Engineer: The target is a bacterial DUF4261 domain-containing protein: PVFNWIWFGLYRTEKGISGYTYGMECFGKDELEIIDADAQPSDVRDFLSSLASYVLEYDVTLHDGETIGFSADEKHSIVRSQGVALPDRMTLKISYGIS

The starting minibinder is: MELLYMMLVKYTKDPKVVITEEQIQEQIKEVRKMFGKDVKIKHKREGRFAFIYVKLGDDPDFKDDEYN

Structure prediction before any mutation:
């Protein structure tokens, strides 16, 4: 399919490291966000890109209220709400590095 | 708020479609138009994905080849 590049932005706030995707909707998927993670920027970047890549490659639909995990002991909650970096649409907030 | 990184990812579902070095270099050129010719950029291809990593802010943990 013809498509634009998907943009990922990472930014620092007073509370932590946040990130977002822009372009996932071209593939019929919600944009993803991580809000104020207590983690290094590179760790947030790597996680967000890996999750986005997984969603695209396997045509996954993530749902509000679900959890996903990197390992047996790690869970990431998913909440669909108004975008923080993208306030004009709903996005999926994925917990990371913050309990 | 401080912008630290931008990453661009190109993906194709069609296994017969190849993301070419030319397409990557064209996008890098656009990034340099947007953020300056000296902005730090690295890129890679993995399967049906291509990645461009762009350092935008003061981020001491930017590391080349951390994804390989």
């Amino acid at each position: 399919p013809v498509f634009n590049w998907i943009w990922f932005g990472l930014y620092r706030t007073e509370k932590g490291i946040s990130g977002y995707t822009y372009g996932m909707e071209c593939f019929g998927k919600d944009e993803l966000e991580i809000i104020d993670a207590d983690a290094q920027p590179s760790d947030v970047r790597d996680f967000l890109s890996s999750l986005a890549s997984y969603v695209l490659e396997y045509d996954v639909t993530l749902h509000d209220g679900e959890t996903i995990g990197f390992s047996a002991d790690e869970k990431h909650s998913i909440v669909r709400s108004q975008g923080v970096a993208l306030p004009d649409r709903m996005t999926l907030k994925i917990s990371y590095g913050i309990s | 708020m401080e912008l630290l990184y931008m990453m661009l990812v190109k993906y194709t579902k069609d296994p017969k479609v190849v993301i070419t070095e030319e397409q990557i270099q064209e996008q890098i050129k656009e990034v340099r138009k947007m953020f300056g010719k000296d902005v730090k950029i690295k890129h890679k291809r993995e399967g049906r994905f291509a990645f461009i990593y762009v350092k935008l802010g003061d981020d001491p943990d930017f590391k080349d080849d951390e994804y390989n």

Analyst: All structures and changes in binding here are predictions, not measurements.

Engineer: What do the binder's loop substitutions D59Q and Y67F do?

Analyst: Binding is expected to stay about the same, so the starting design remains the running best. Residue 59 rests against target P41 with or without its charge, and either ring at 67 only grazes target R45.

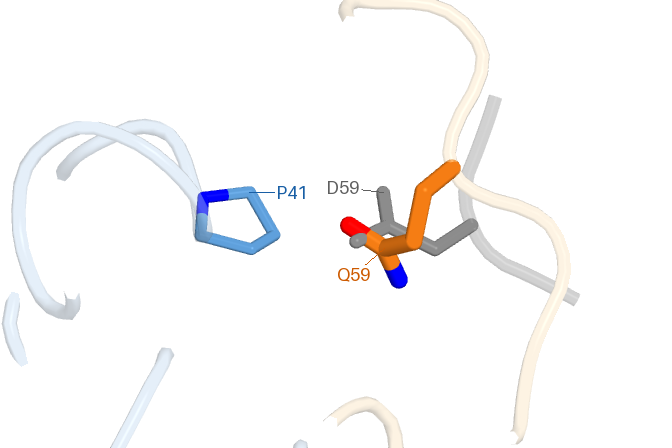
D59Q beside target P41, with the old side chain gray, the new one orange and the target blue. Each close-up shows one of several predicted models, with close polar atoms joined by dashes; some don't hold up in repeat predictions, and the text doesn't count them.

Engineer: What about L8P in strand 1, D14A in a loop and I52V in strand 3?

Analyst: That candidate is expected to be a weaker binder. L8 lay against target W5 and W7, I52 against W5, and D14 had no lasting contact. The candidate cannot be placed reliably on the target. Proline may disrupt the strand that pairs with the target's backbone, though its effect isn't isolated.

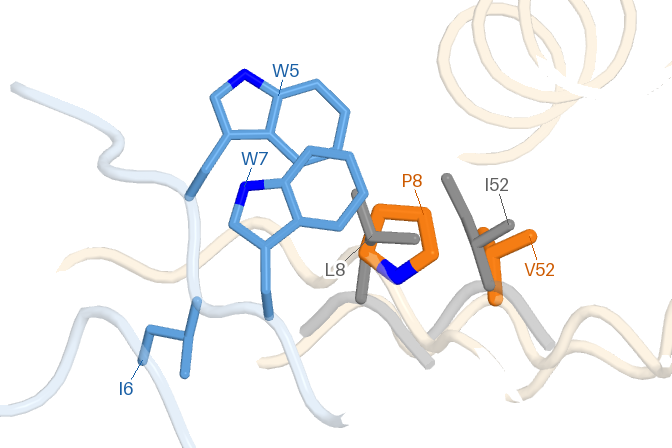
L8P and I52V with target W5, I6 and W7.

Engineer: And Q27K and M34I in helix 1, with K63D in helix 2?

Analyst: This is expected to be a stronger binder and becomes the running best. K27 stays against target W5 without glutamine's hydrogen bond, I34 only brushes target W7 where methionine packed, and neither residue at 63 holds a contact. These contacts don't explain the gain.

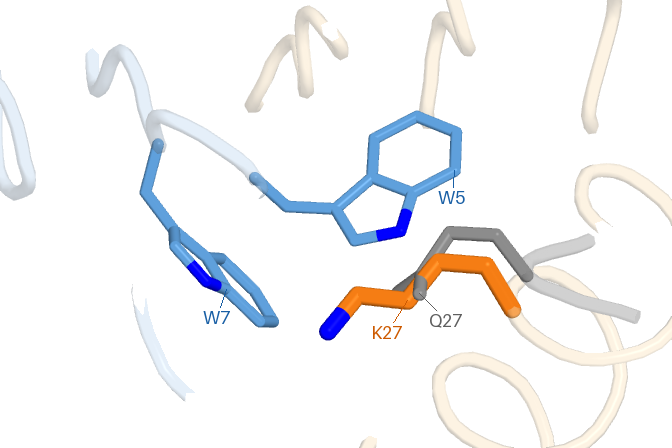
Q27K with target W5 and W7.

Engineer: How do Y5Q in strand 1 and V17K in a loop fare?

Analyst: A stronger binder is expected, and both carry forward. Q5 keeps the backbone pairing with target L10 and hydrogen-bonds to target R45, which tyrosine only leaned on. K17 newly reaches target P1. An amide plausibly suits the charged arginine, but either substitution could be responsible.

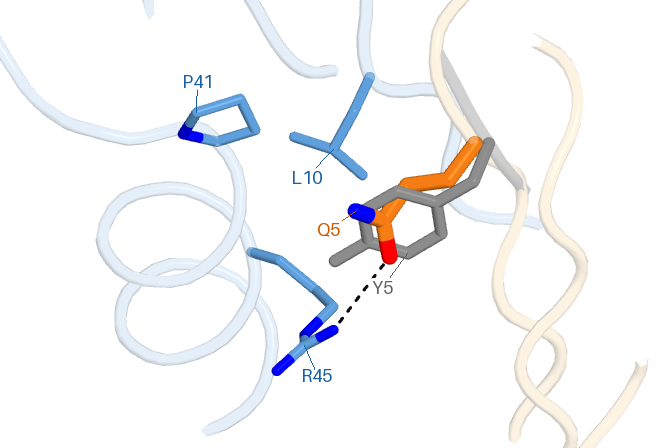
Y5Q with target L10, P41 and R45.

Engineer: What follows from L4M in strand 1 and D61A in helix 2?

Analyst: The pair is expected to give a weaker binder. M4 keeps leucine's contacts with target L10, Y11, R12 and P41. A61 gives up aspartate's hydrogen bonds to the side chain and backbone of target S42, which seems the likelier cost.

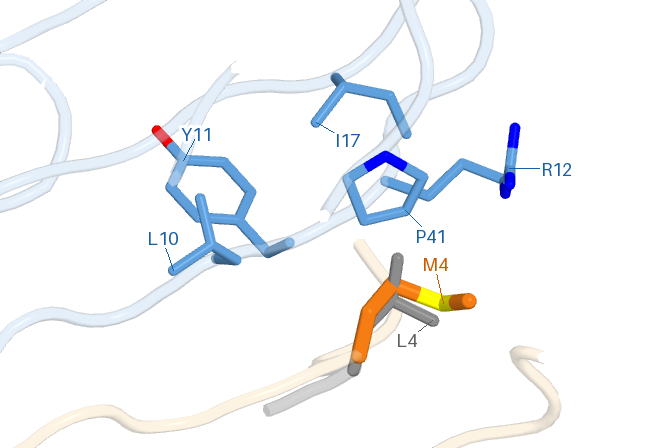
L4M with target L10, Y11, R12 and P41.

Engineer: And Q5F with T12I, both in strand 1?

Analyst: This candidate is expected to bind more weakly. Phenylalanine packs against target L10 and R45 but cannot make glutamine's hydrogen bond to the arginine, while position 12 has no steady contact either way. Together with the earlier tyrosine, this suggests position 5 prefers an amide to a ring.

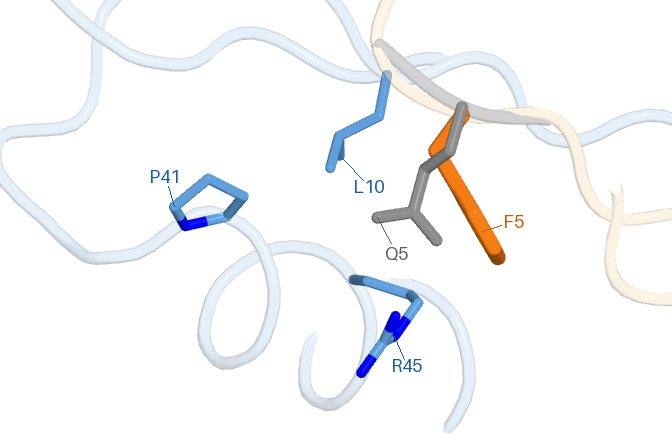
Q5F with target L10, P41 and R45.

Engineer: What about M1D at the N-terminus, with E2L and V9I in strand 1?

Analyst: A weaker binder is expected. L2 still pairs with the backbone of target R12 but loses glutamate's salt bridge to it. D1 adds target T13 to its contacts and I9 adds target S49, so the lost charge pair may outweigh the extra packing.

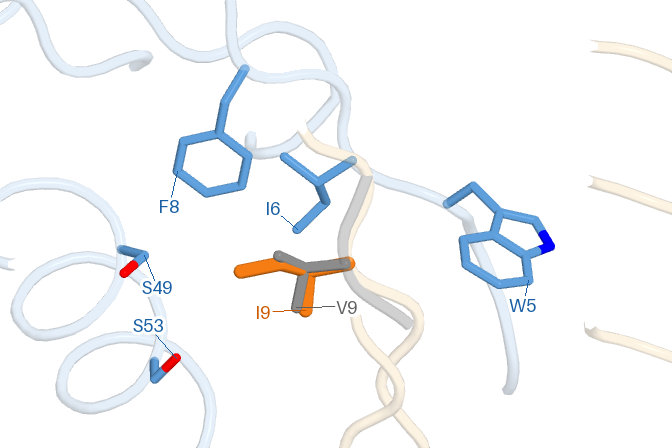
V9I with target I6, F8 and S49.

Engineer: How about L4V in strand 1 and F51Y in strand 3?

Analyst: Expected binding is essentially unchanged, and the running best stands. V4 keeps the backbone pairing and its contact with target P41, trading target Y11 and R12 for packing against L10. Either ring at 51 only skims the target. Position 4 seems to tolerate a smaller hydrophobic residue.

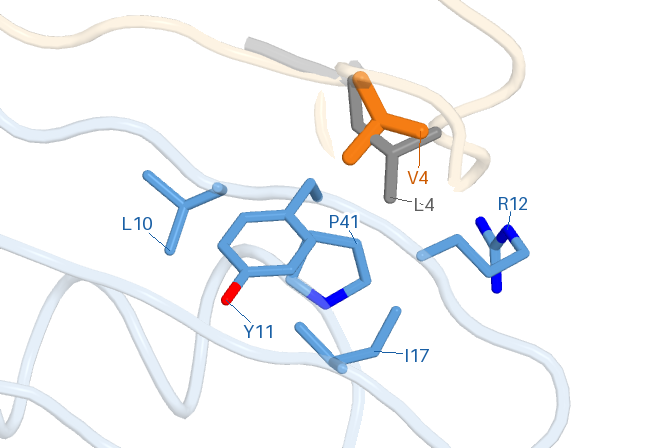
L4V with target L10, Y11, R12 and P41.

Engineer: What do L8E and D61N do?

Analyst: They are expected to make a weaker binder. E8 touches target W5 but no longer W7, and N61 hydrogen-bonds to target Q40 instead of S42. Both a charge beside the tryptophans and the loss of the serine bonds could hurt.

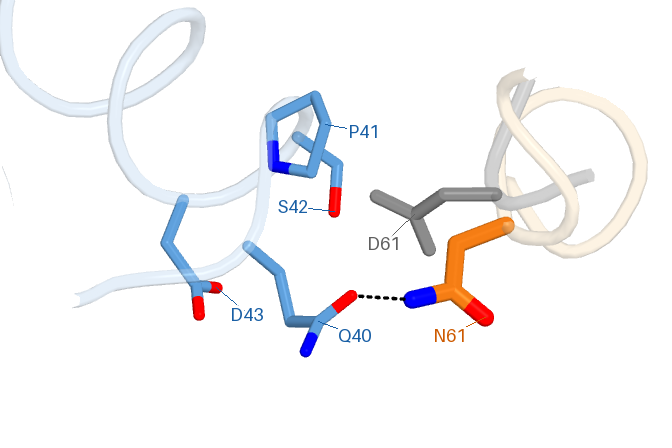
D61N with target Q40 and S42.

Engineer: And V31A in helix 1 with P60E in helix 2?

Analyst: The result is expected to be a stronger binder, and it becomes the running best. V31 only grazed target W7, and A31, P60 and E60 make no steady contact. Binder Q5 gains a hydrogen bond to target S42, so the benefit may be indirect, perhaps through how the helices settle.

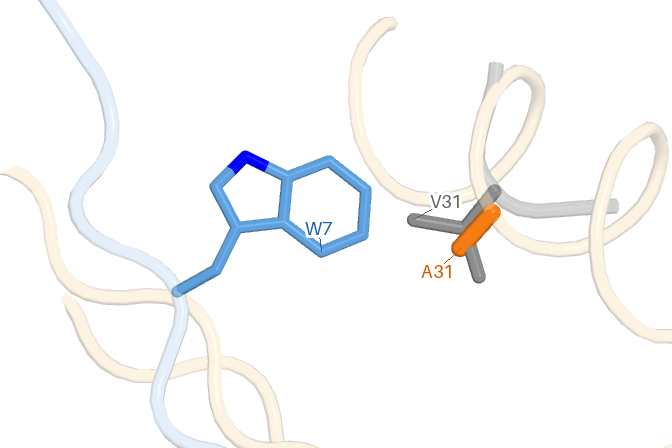
V31A with target W7.

Engineer: What about F49Y in strand 3, D61H, and D65E in a loop?

Analyst: Weaker binding is expected. Y49 keeps target S53 but loses E57, H61 moves from target S42 to Q40 and P41, and E65 lacks aspartate's salt bridge to target R45. Any of these losses could matter.

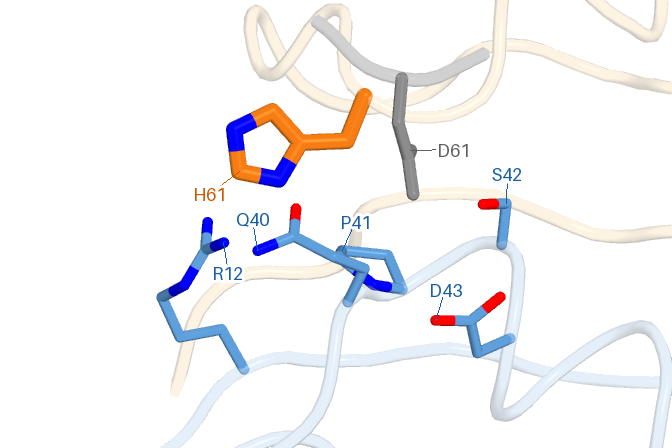
D61H with target Q40, P41 and S42.

Engineer: How do L8I and D61E fare?

Analyst: This is expected to be a far weaker binder. I8 still meets target W5 and W7. E61 still hydrogen-bonds to target S42, although the bond from its own backbone goes, as does binder Q5's bond to that serine. Such modest changes don't explain so large a drop, though side-chain length and branching may matter.

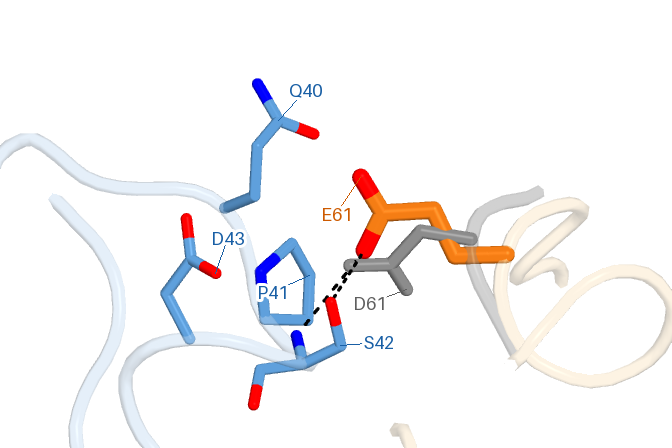
D61E with target Q40 and S42.

Engineer: And E2D with K27I?

Analyst: A much weaker binder is expected. D2 keeps the charge but loses the salt bridge to target R12, presumably because it is shorter. I27 touches only target W5, whereas lysine in the running best spans W5 and W7. Binder D65 also loses its bridge to target R45.

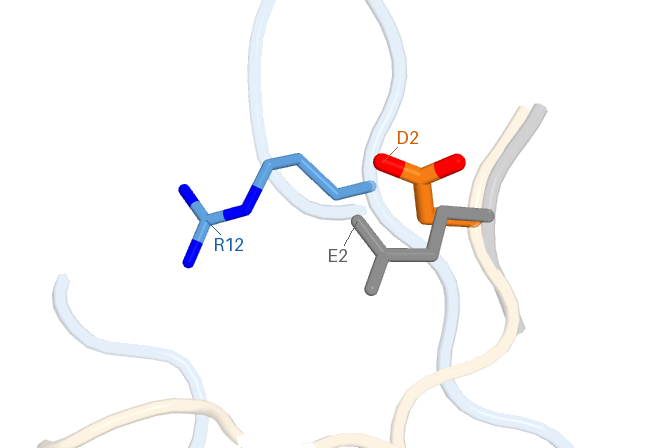
E2D with target R12.

Engineer: What about E2N, with I24V in helix 1?

Analyst: That candidate is expected to be a weaker binder. N2 keeps the backbone pairing and lies against target R12, but a neutral amide cannot form glutamate's salt bridge. Either residue at 24 just brushes target W5, which points to position 2 as the likelier cause.

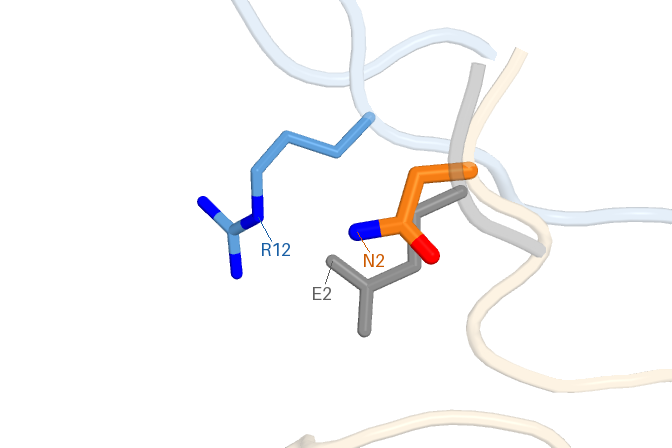
E2N with target R12.

Engineer: What happens with M6Q and Y11I in the binder's strand 1?

Analyst: Binding is expected to be far weaker. Methionine covered target W7, F8 and G9, while glutamine packs only against W7 and hydrogen-bonds to the backbone of F8. I11 keeps target L56 but exchanges E57 for F27. The new polar bond may be poor compensation for the lost packing.

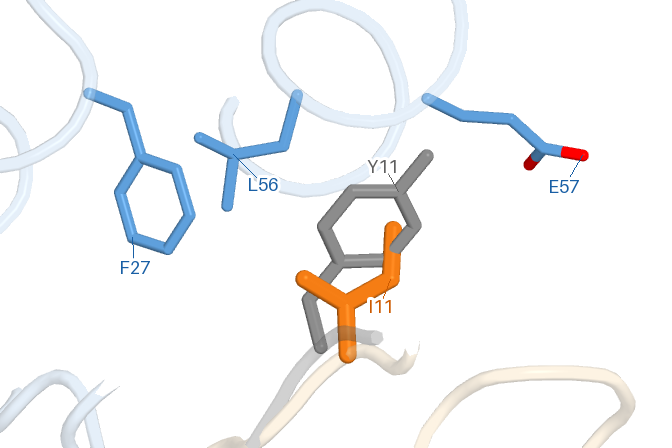
Binder Y11I with target F27, L56 and E57.

Engineer: And K17V with A31V, restoring both starting residues?

Analyst: The reversal is expected to give a weaker binder. K17 has no steady contact in the running best, nor does its replacement, and V31 again grazes target W7. The contacts offer no clear reason.

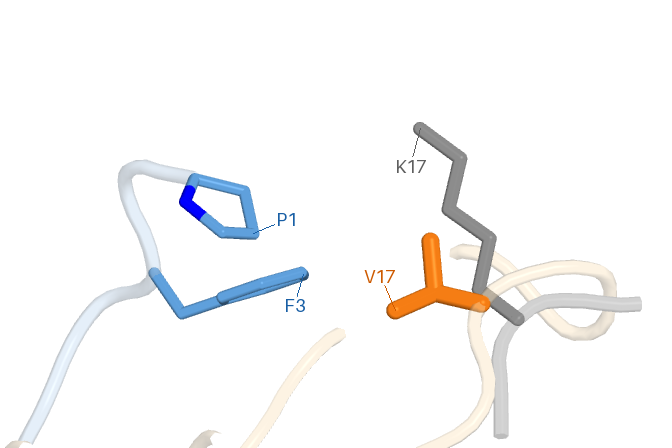
K17V with target P1 and F3.

Engineer: What if K17V comes with K27E instead?

Analyst: Then a far weaker binder is expected. Position 17 still holds no contact. E27 hydrogen-bonds to target W5 but loses lysine's contact with W7. A long, positively charged side chain probably suits these electron-rich rings better than a carboxylate, although K27E isn't tried alone.

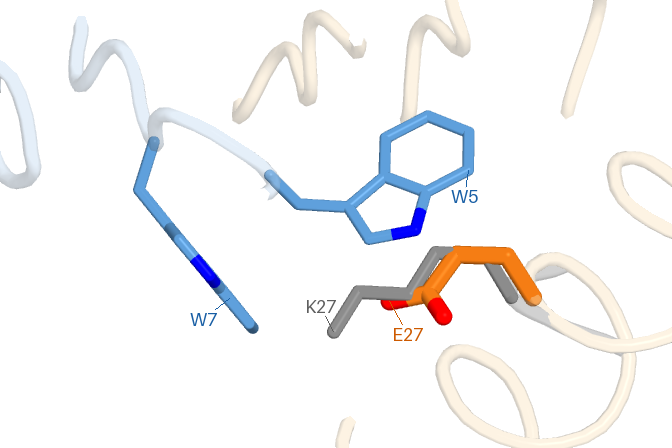
K27E with target W5 and W7.

Engineer: How about binder Y11V and F49N?

Analyst: They are expected to weaken binding. V11 keeps target L56 and gains a backbone bond to target N4, but loses E57. N49 abandons phenylalanine's contacts with target S53 and E57. The smaller side chains seem unable to cover this target helix as the rings do.

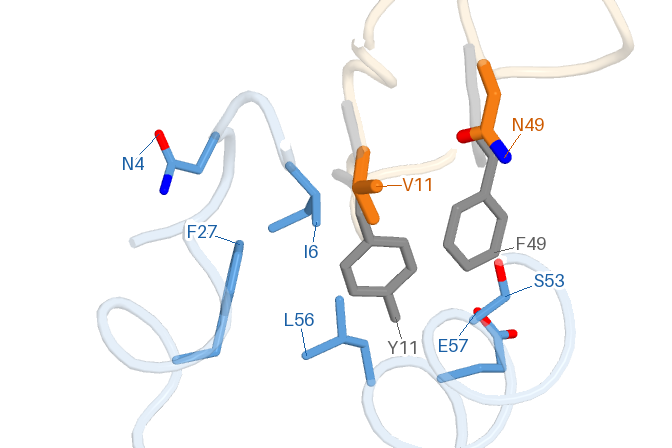
Binder Y11V and F49N with target N4, S53, L56 and E57.

Engineer: And K10E in strand 1 with I34M?

Analyst: This is expected to be a much weaker binder. E10 stays against target W5 and adds F3, while M34 packs against target W7 as isoleucine does in the running best. Elsewhere, binder Q5 loses target S42, binder M7 loses S49 and binder D65 loses R45. Negative charge beside the tryptophan may be unfavorable, but the local contacts don't account for the size of the drop.

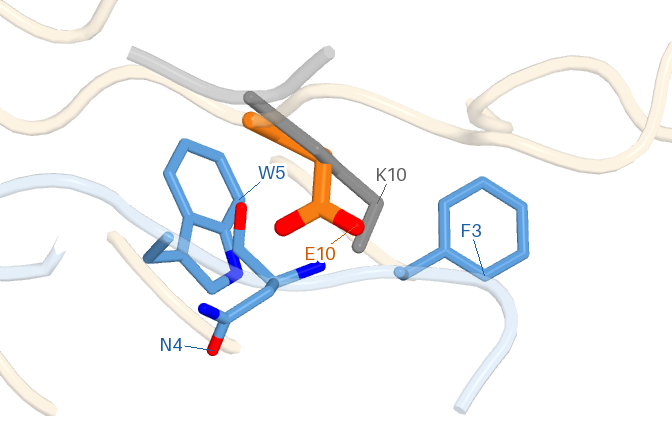
K10E with target F3, N4 and W5.

Engineer: Which design is best overall?

Analyst: The one carrying Y5Q, V17K, Q27K, V31A, M34I, P60E and K63D. It is expected to be a far stronger binder than the start, and its interface is modelled with confidence: MELLQMMLVKYTKDPKKVITEEQIQEKIKEARKIFGKDVKIKHKREGRFAFIYVKLGDDEDFDDDEYN

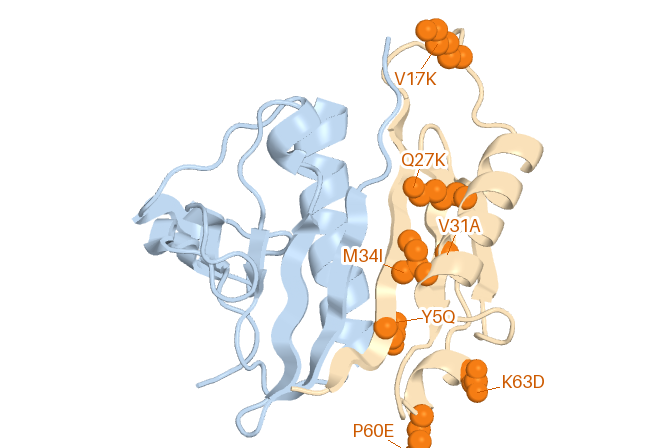
The final complex, with the target pale blue, the binder pale orange and side chains that differ from the start as orange spheres.

Engineer: What does this target want from a binder?

Analyst: The predictions favor a strand whose backbone pairs with target R12, L10, F8 and I6, here through binder positions 2, 4, 5, 7 and 9. Around target W5 and W7, they favor the binder's hydrophobic M6, L8 and I34 together with K10 and K27. Aromatic residues at binder 11 and 49 cover the target helix at S53, L56 and E57.

The favored polar contacts look sensitive to length: glutamate at binder 2 for target R12, glutamine at 5 for target S42 and R45, aspartate at 61 for S42, and aspartate at 65 for R45.

Candidates are predicted to fare worse with proline in the pairing strand, acidic residues beside the tryptophans, a ring at binder 5, or any tried replacement of binder E2 or D61, even one that keeps the charge. Because the substitutions come in groups, each of these preferences is an inference.